Designing a nanobody against a Trebonia cupin domain protein

A tryptophan, with its broad aromatic ring, was the most distinctive residue of the site on this target, a cupin domain-containing protein from Trebonia sp. The site consisted mostly of strands and their neighbouring loops, and the binder was a 122-residue nanobody. All the structures and outcomes described here were computed, and none was measured.

Target sequence: MSGRAVLCDGEGIQSGLSRFTEVTGPVQWTLPGRETFLVLEGAARIEIDDGQVLELTAGDIASLPAGARTTWYLTTPFKEFWVIASAA

Starting nanobody: QVQLQESGGGSVQAGGSLTLSCAASGYLDENYFMGWFRQAPGKENEGVAAINSAGNLITYADSVKGRFTISRDNAKDTVYLRMNSLKPEDTAIYYCASGRGPFSLDGRWDYWGQGTQVTVSS

Predicted complex (target, then binder):
Amino acid sequence: MSGRAVLCDGEGIQSGLSRFTEVTGPVQWTLPGRETFLVLEGAARIEIDDGQVLELTAGDIASLPAGARTTWYLTTPFKEFWVIASAA
Amino acid sequence: QVQLQESGGGSVQAGGSLTLSCAASGYLDENYFMGWFRQAPGKENEGVAAINSAGNLITYADSVKGRFTISRDNAKDTVYLRMNSLKPEDTAIYYCASGRGPFSLDGRWDYWGQGTQVTVSS
């Protein structure tokens, strides 16, 4: 079943599952809030604009700060559970 | 404001093909994604496919993988769903939608089109 993320109301927190089946080249993602996520399937190499590089596979958890500009190199199929905390 | 306008629905025999289009008007930032949902009579709304703003990250529902192709034309802010090898089970109202946030059919979908009917007869 595909559907909508369950959102926490009133607290500035959203969460959901993302599943991606195809990717061509790197994916740009600018974080709207702090994102904490668990990789469930596949892998990601994430280059962050502060110079850090993360190499993640299934079972890994990472947290990226609000406003970071990131570049993701995904191994598909890719699945993650994520939580984004919005800045006020 | 963002407005979404679907076109391309119609009737086709099983095994046939159709291409749906969705034109977006208004501004969507670099973090938006667009996608297609469908609702068959008596069933819940289901996500079909999504594509990010760059056009290079795609997800498909398992039921359409290998048969449907989502693509986009960034010059026109238009997203397409090419549907091949159509089955009667694909009969539904198809909705274009736009959302923000991480890469998700399960994400937050803020804007919705009015829907276009696709009917696949045996």

Residues are numbered sequentially along each chain, not by an antibody scheme. In the starting model, the binder's CDR2 paired backbone to backbone with the target's Thr21, Glu22 and Thr24, while CDR1 and CDR3 met that tryptophan, Trp29. Each design carried one mutation in the binder and was compared with the parent sequence, meaning the best one up to that point.

The binder with lysine in place of Ile58, in CDR2, was predicted to outbind the parent sequence by a wide margin. Both residues paired with the backbone of the target's Thr21 and Glu22. Lysine gave up a further hydrogen bond to Thr21 but lay against Glu22. A slender, positive side chain plausibly suited this acidic neighbour, although no salt bridge appeared. Lys58 was carried forward.

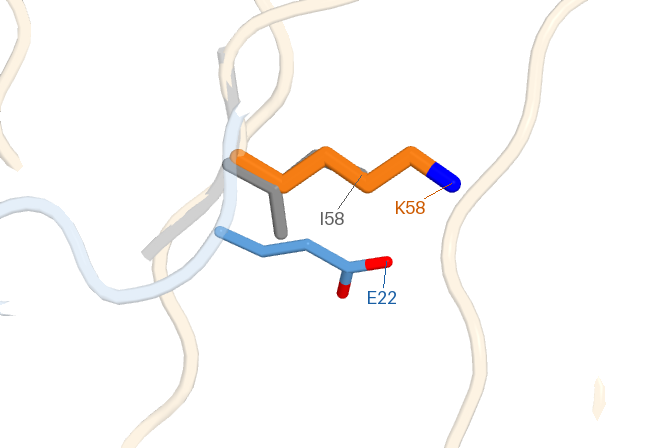
Lysine in place of Ile58 beside Glu22, with the old side chain in gray, the new one in orange and the target in blue. Only one of the repeated predictions is pictured each time, with dashes for its possible hydrogen bonds; the text follows the consensus of the predictions, so the two can differ.

With arginine in place of Lys58, predicted binding weakened sharply. The backbone pairing survived and the hydrogen bond to the target's Thr21 returned, but the packing against Glu22 disappeared. Positive charge alone was apparently not enough, and arginine's wide, flat tip may have fitted less well.

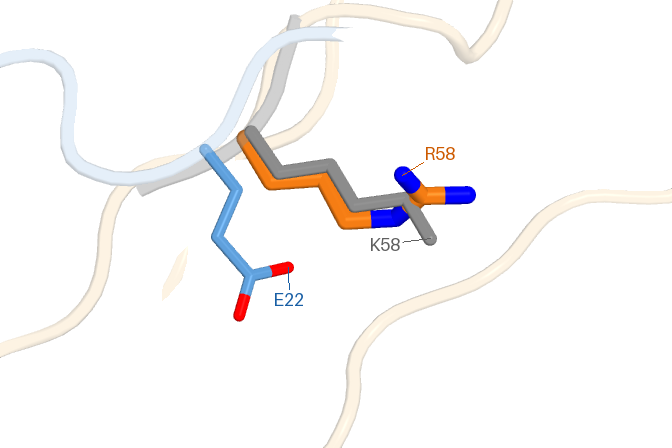
Arginine in place of Lys58, beside the target's Glu22.

The variant with glutamate in place of Asp106, in CDR3, was expected to bind less tightly than the parent sequence. Aspartate had rested against the target's Gly3 and Arg4, whereas glutamate moved to Ala5 and paired with its backbone. The binder's Lys58 and Tyr60 also gained hydrogen bonds, to the target's Thr21 and Arg19. These gains left the decline unexplained.

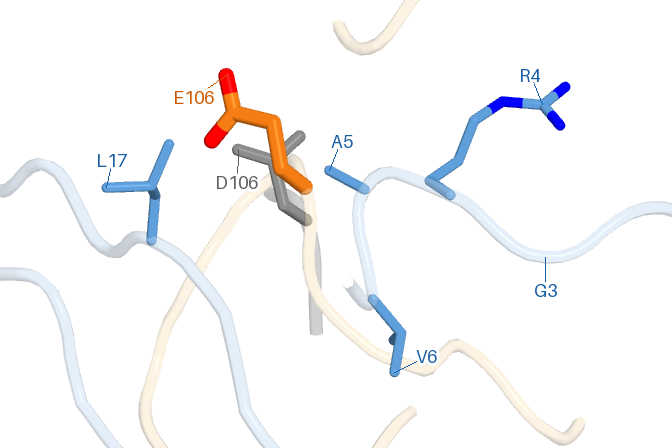
Glutamate in place of Asp106, near the target's Gly3, Arg4 and Ala5.

With glutamine in place of Asn56, in CDR2, the modelled interaction lost much of its strength. Like asparagine, glutamine touched the target's Thr24 and hydrogen-bonded to the backbone of Thr24 and Pro26. The unchanged contacts gave no reason for the loss, though a longer side chain may pay more to hold the same geometry.

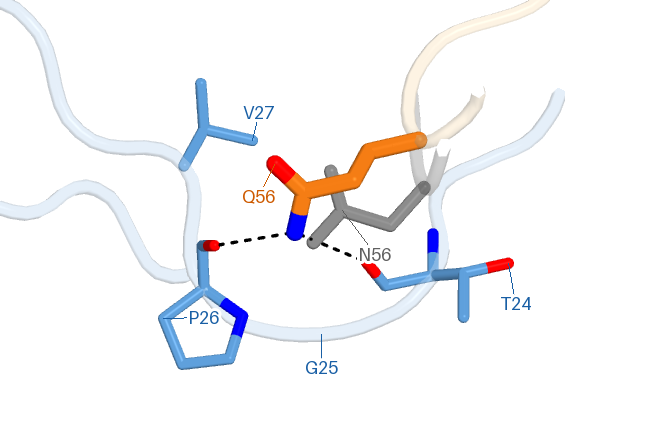
Glutamine in place of Asn56, by the target's Thr24, Gly25 and Pro26.

Alanine in place of Pro102, in CDR3, was predicted to be detrimental. Proline had sat against the target's Trp82 and Ile84, and alanine reached only Trp82. The lone methyl group probably covered too little of this hydrophobic patch, and the loop may also have missed proline's stiffness.

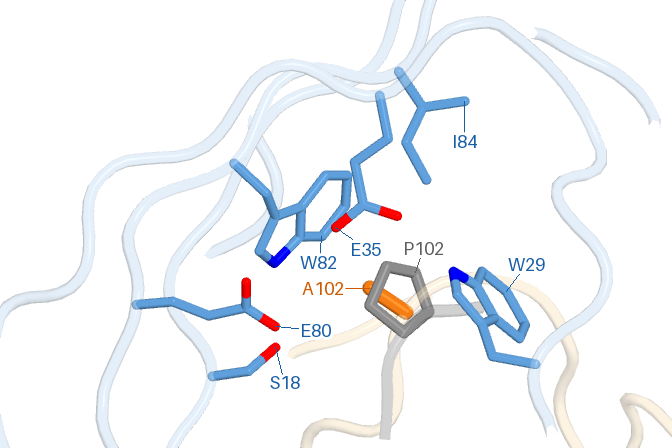
Alanine in place of Pro102, with target residues including Trp29, Trp82 and Ile84.

The binder with phenylalanine in place of Asn56 fell far below the parent sequence in predicted binding. It could not be placed reliably on the target, so its contacts were unknown. An aromatic ring cannot make asparagine's hydrogen bonds to the target's Thr24 and Pro26 backbone. Taken with glutamine, this suggested a need for a side chain both short and polar.

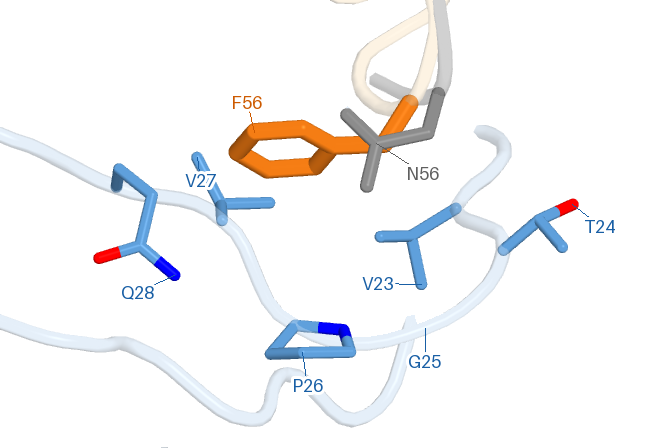
Phenylalanine in place of Asn56, laid onto the earlier design's pose near the target's Thr24, Gly25 and Pro26.

For tryptophan in place of Asn52, in CDR2, the prediction was weaker binding. Asparagine had only grazed the target's Val27, while tryptophan pressed against both Val27 and Trp29. Such hydrophobic contact would ordinarily help, so the contacts did not account for the result. The large ring may have crowded its surroundings.

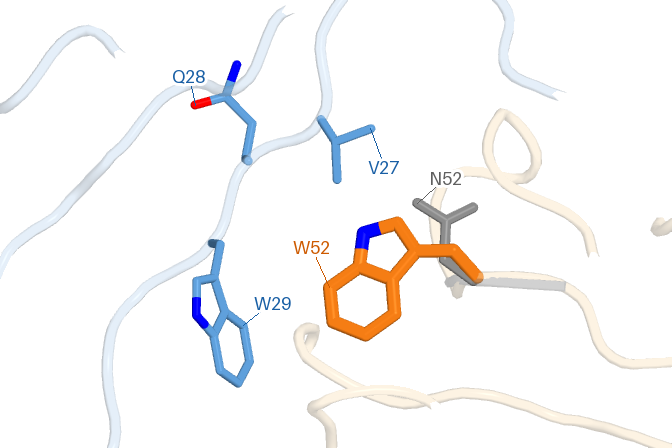
Tryptophan in place of Asn52, near the target's Val27, Gln28 and Trp29.

The variant with tyrosine in place of Thr59, also in CDR2, was expected to bind more tightly than the parent sequence. Threonine's hydrogen bond to the backbone of the target's Arg19 gave way to packing against Arg19 and Gly3, and the binder settled into a different position. An aromatic ring can lie well along an arginine side chain, which may explain the gain. Tyr59 joined Lys58 in the parent sequence.

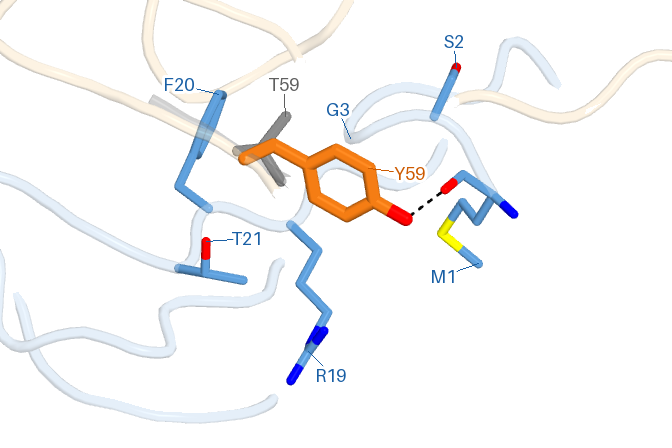
Tyrosine in place of Thr59, with target residues including Gly3 and Arg19.

With arginine in place of Pro102, the modelled interaction kept about the same strength. In the current parent, proline touched the target's Trp29 and Ile84. As the binder repositioned, arginine kept those contacts, added Trp82 and Glu35, and formed salt bridges with Glu35 and Glu80. The cost of confining a flexible, charged side chain may have cancelled these gains. Pro102 was retained.

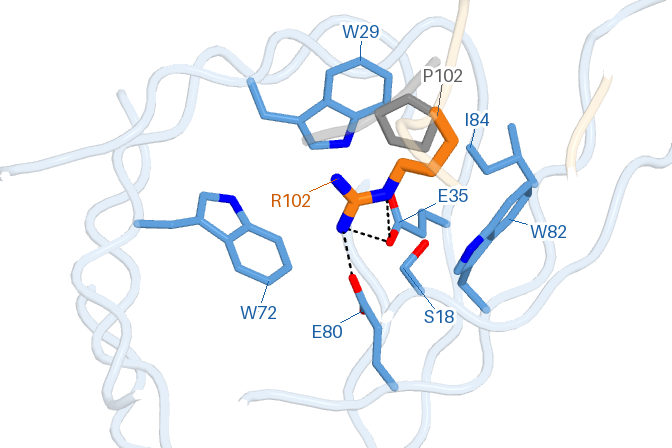
Arginine in place of Pro102, among the target's Trp29, Glu35, Glu80, Trp82 and Ile84.

Aspartate in place of Pro102 was predicted to be strongly detrimental. No dependable arrangement of the complex emerged, but the preceding design offered a likely reason. Aspartate would bring negative charge toward the target's Glu35 and Glu80, while offering little to Trp29 and Ile84. Proline and arginine both had more hydrocarbon to lay on this patch than alanine or aspartate.

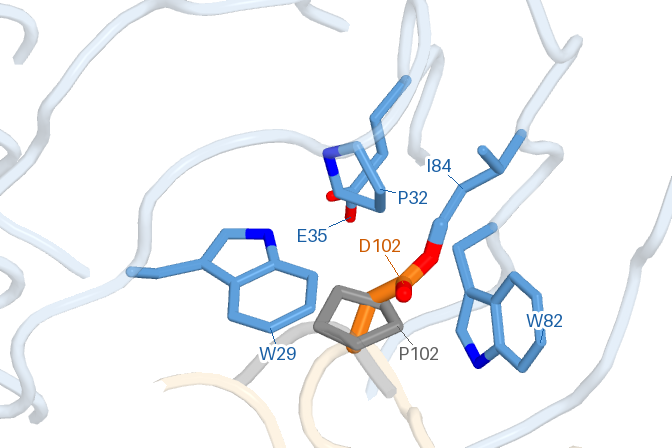
Aspartate in place of Pro102, near the target's Trp29, Glu35, Trp82 and Ile84.

The binder with tryptophan in place of Lys58 was predicted to underperform the parent sequence badly. Lysine had paired with the backbone of the target's Thr21 and Glu22 and leaned on Glu22, but the tryptophan variant's position was too uncertain to interpret. A rigid, bulky ring may have disturbed this close pairing.

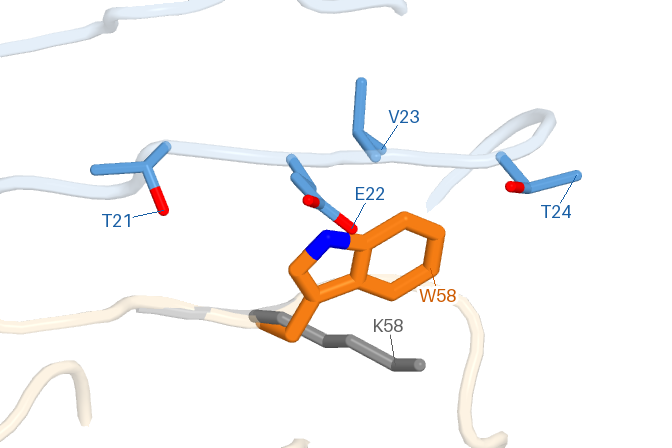
Tryptophan in place of Lys58, laid onto the earlier design's pose along the target's Thr21 to Thr24.

With leucine in place of Asn31, in CDR1, predicted binding improved. Asparagine had touched the target's Trp29, yet leucine made no consistent contact with the target. Instead the binder moved, its Tyr32 came against Trp29, and its Leu105 paired with the backbone of the target's Leu17. The benefit was therefore probably indirect, arising from how the loops were seated. Leu31 was carried forward.

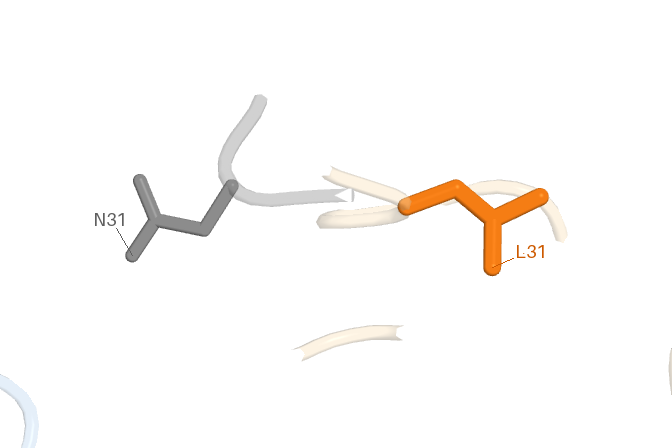
Leucine in place of Asn31, with the old binder laid onto the new pose and no target residue close enough to draw.

The variant with phenylalanine in place of Asp106 was expected to bind far less tightly than the parent sequence. Aspartate by now only brushed the target's Gly3 and Arg4, and phenylalanine only brushed Ser18. The binder shifted, and although its Lys58 regained the target's Glu22, its Tyr60 lost that contact and its Leu105 lost the pairing with Leu17. Since glutamate had also fared worse, the short aspartate may have mattered mainly for the shape of CDR3.

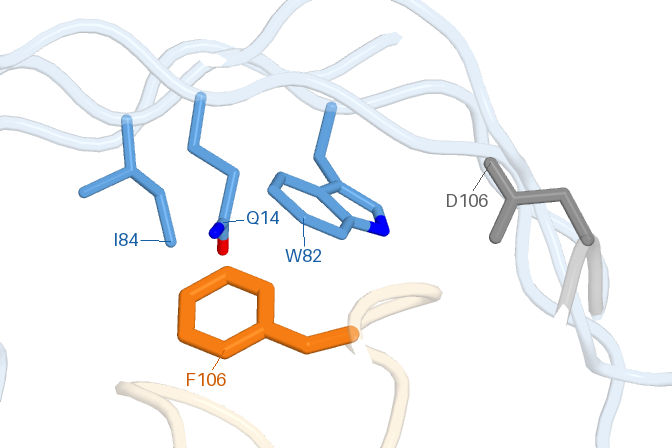
Phenylalanine in place of Asp106, with the old binder laid onto the new pose and the target's Gln14, Trp82 and Ile84 drawn.

With isoleucine in place of Lys58, restoring the original residue, the modelled interaction lost a great deal of strength, and the binder could not be positioned with confidence. In this parent, lysine's only steady contact was backbone pairing with the target's Thr21 and Glu22, so the contacts did not fully explain its advantage. Its narrow, unbranched shape did set it apart from isoleucine, arginine and tryptophan.

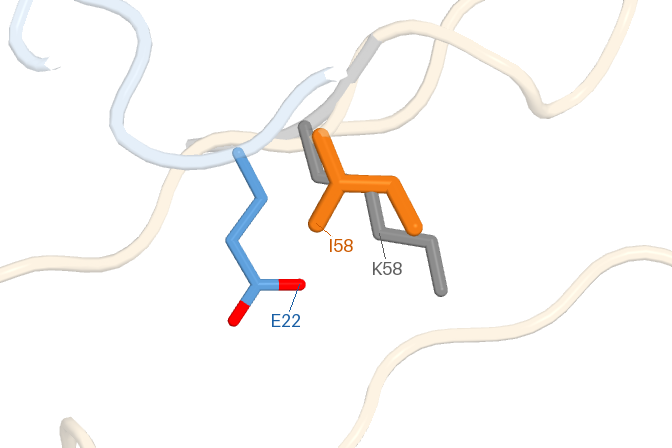
Isoleucine in place of Lys58, laid onto the earlier design's pose beside the target's Glu22.

Asparagine in place of Phe33, in CDR1, was predicted to be severely detrimental. Phenylalanine had rested against the target's Phe20, and the variant gave no trustworthy model of the complex. A small polar amide was probably a poor substitute for an aromatic ring against this hydrophobic residue.

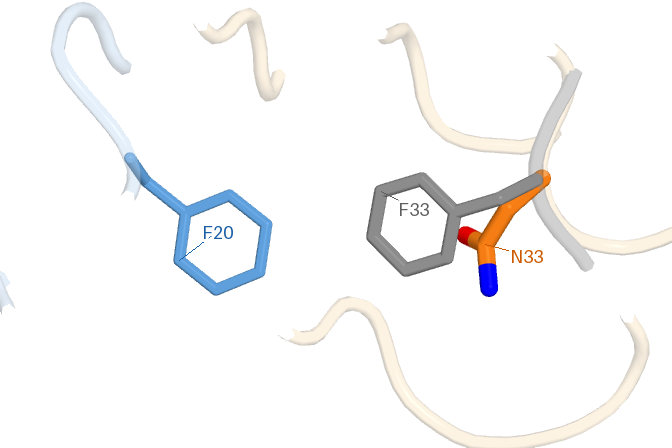
Asparagine in place of Phe33, laid onto the earlier design's pose near the target's Phe20.

The binder with proline in place of Tyr32, in CDR1, was predicted to bind much more weakly than the parent sequence. Tyrosine had lain against the target's Trp29 and hydrogen-bonded to the backbone of Gln28, while proline held no lasting contact. The binder was displaced, and its Leu57, Asp62 and Leu105 lost their links to the target's Leu74, Arg19 and Leu17, respectively. Proline probably both removed a useful aromatic ring and constrained the loop.

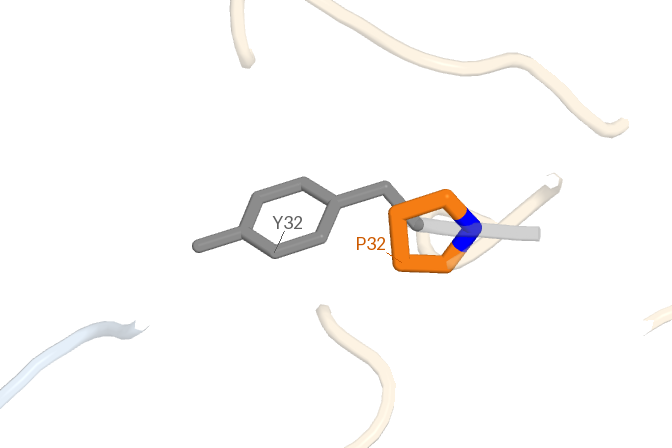
Proline in place of Tyr32, with the old binder laid onto the new pose and no target residue close enough to draw.

The best design overall combined Leu31, Lys58 and Tyr59. Its interface was modelled with confidence, and its predicted binding was far better than that of the starting nanobody.

Final nanobody: QVQLQESGGGSVQAGGSLTLSCAASGYLDELYFMGWFRQAPGKENEGVAAINSAGNLKYYADSVKGRFTISRDNAKDTVYLRMNSLKPEDTAIYYCASGRGPFSLDGRWDYWGQGTQVTVSS

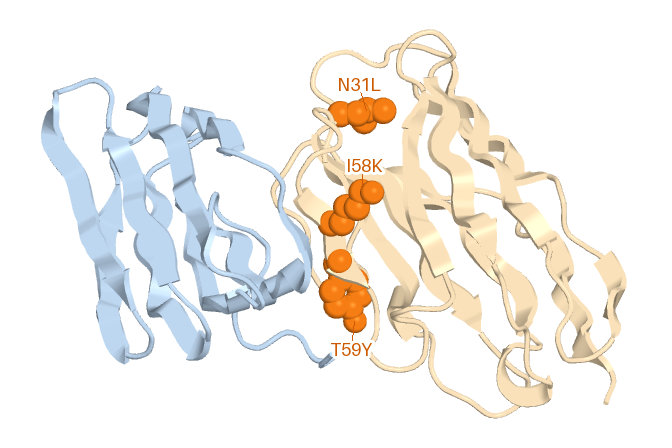
The whole final complex, with the target in pale blue, the binder in pale orange and the side chains that differ from the start as orange spheres.

The predictions favored a binder whose CDR2 paired with the target's backbone at Thr21, Glu22 and Thr24. That stretch did best with a short, polar asparagine at binder position 56, a slender lysine at 58 and an aromatic tyrosine at 59, against the target's Arg19. They also favored hydrophobic cover, with the binder's Tyr32 on the target's Trp29, Phe33 on Phe20, and Pro102 on Trp29, Trp82 and Ile84. Arginine was an equal alternative at 102. Leucine at 31 and aspartate at 106 were preferred despite little direct contact.

The binder's Leu57, Phe103 and Leu105 added hydrophobic contacts in the final model, and its Asp62 and Arg108 formed salt bridges with the target's Arg19 and Asp9, but none of these was tested by mutation. The predictions disfavored larger side chains at binder positions 52, 56 and 106, branched or broad ones at 58, alanine or negative charge at 102, and loss of the aromatic rings at 32 and 33.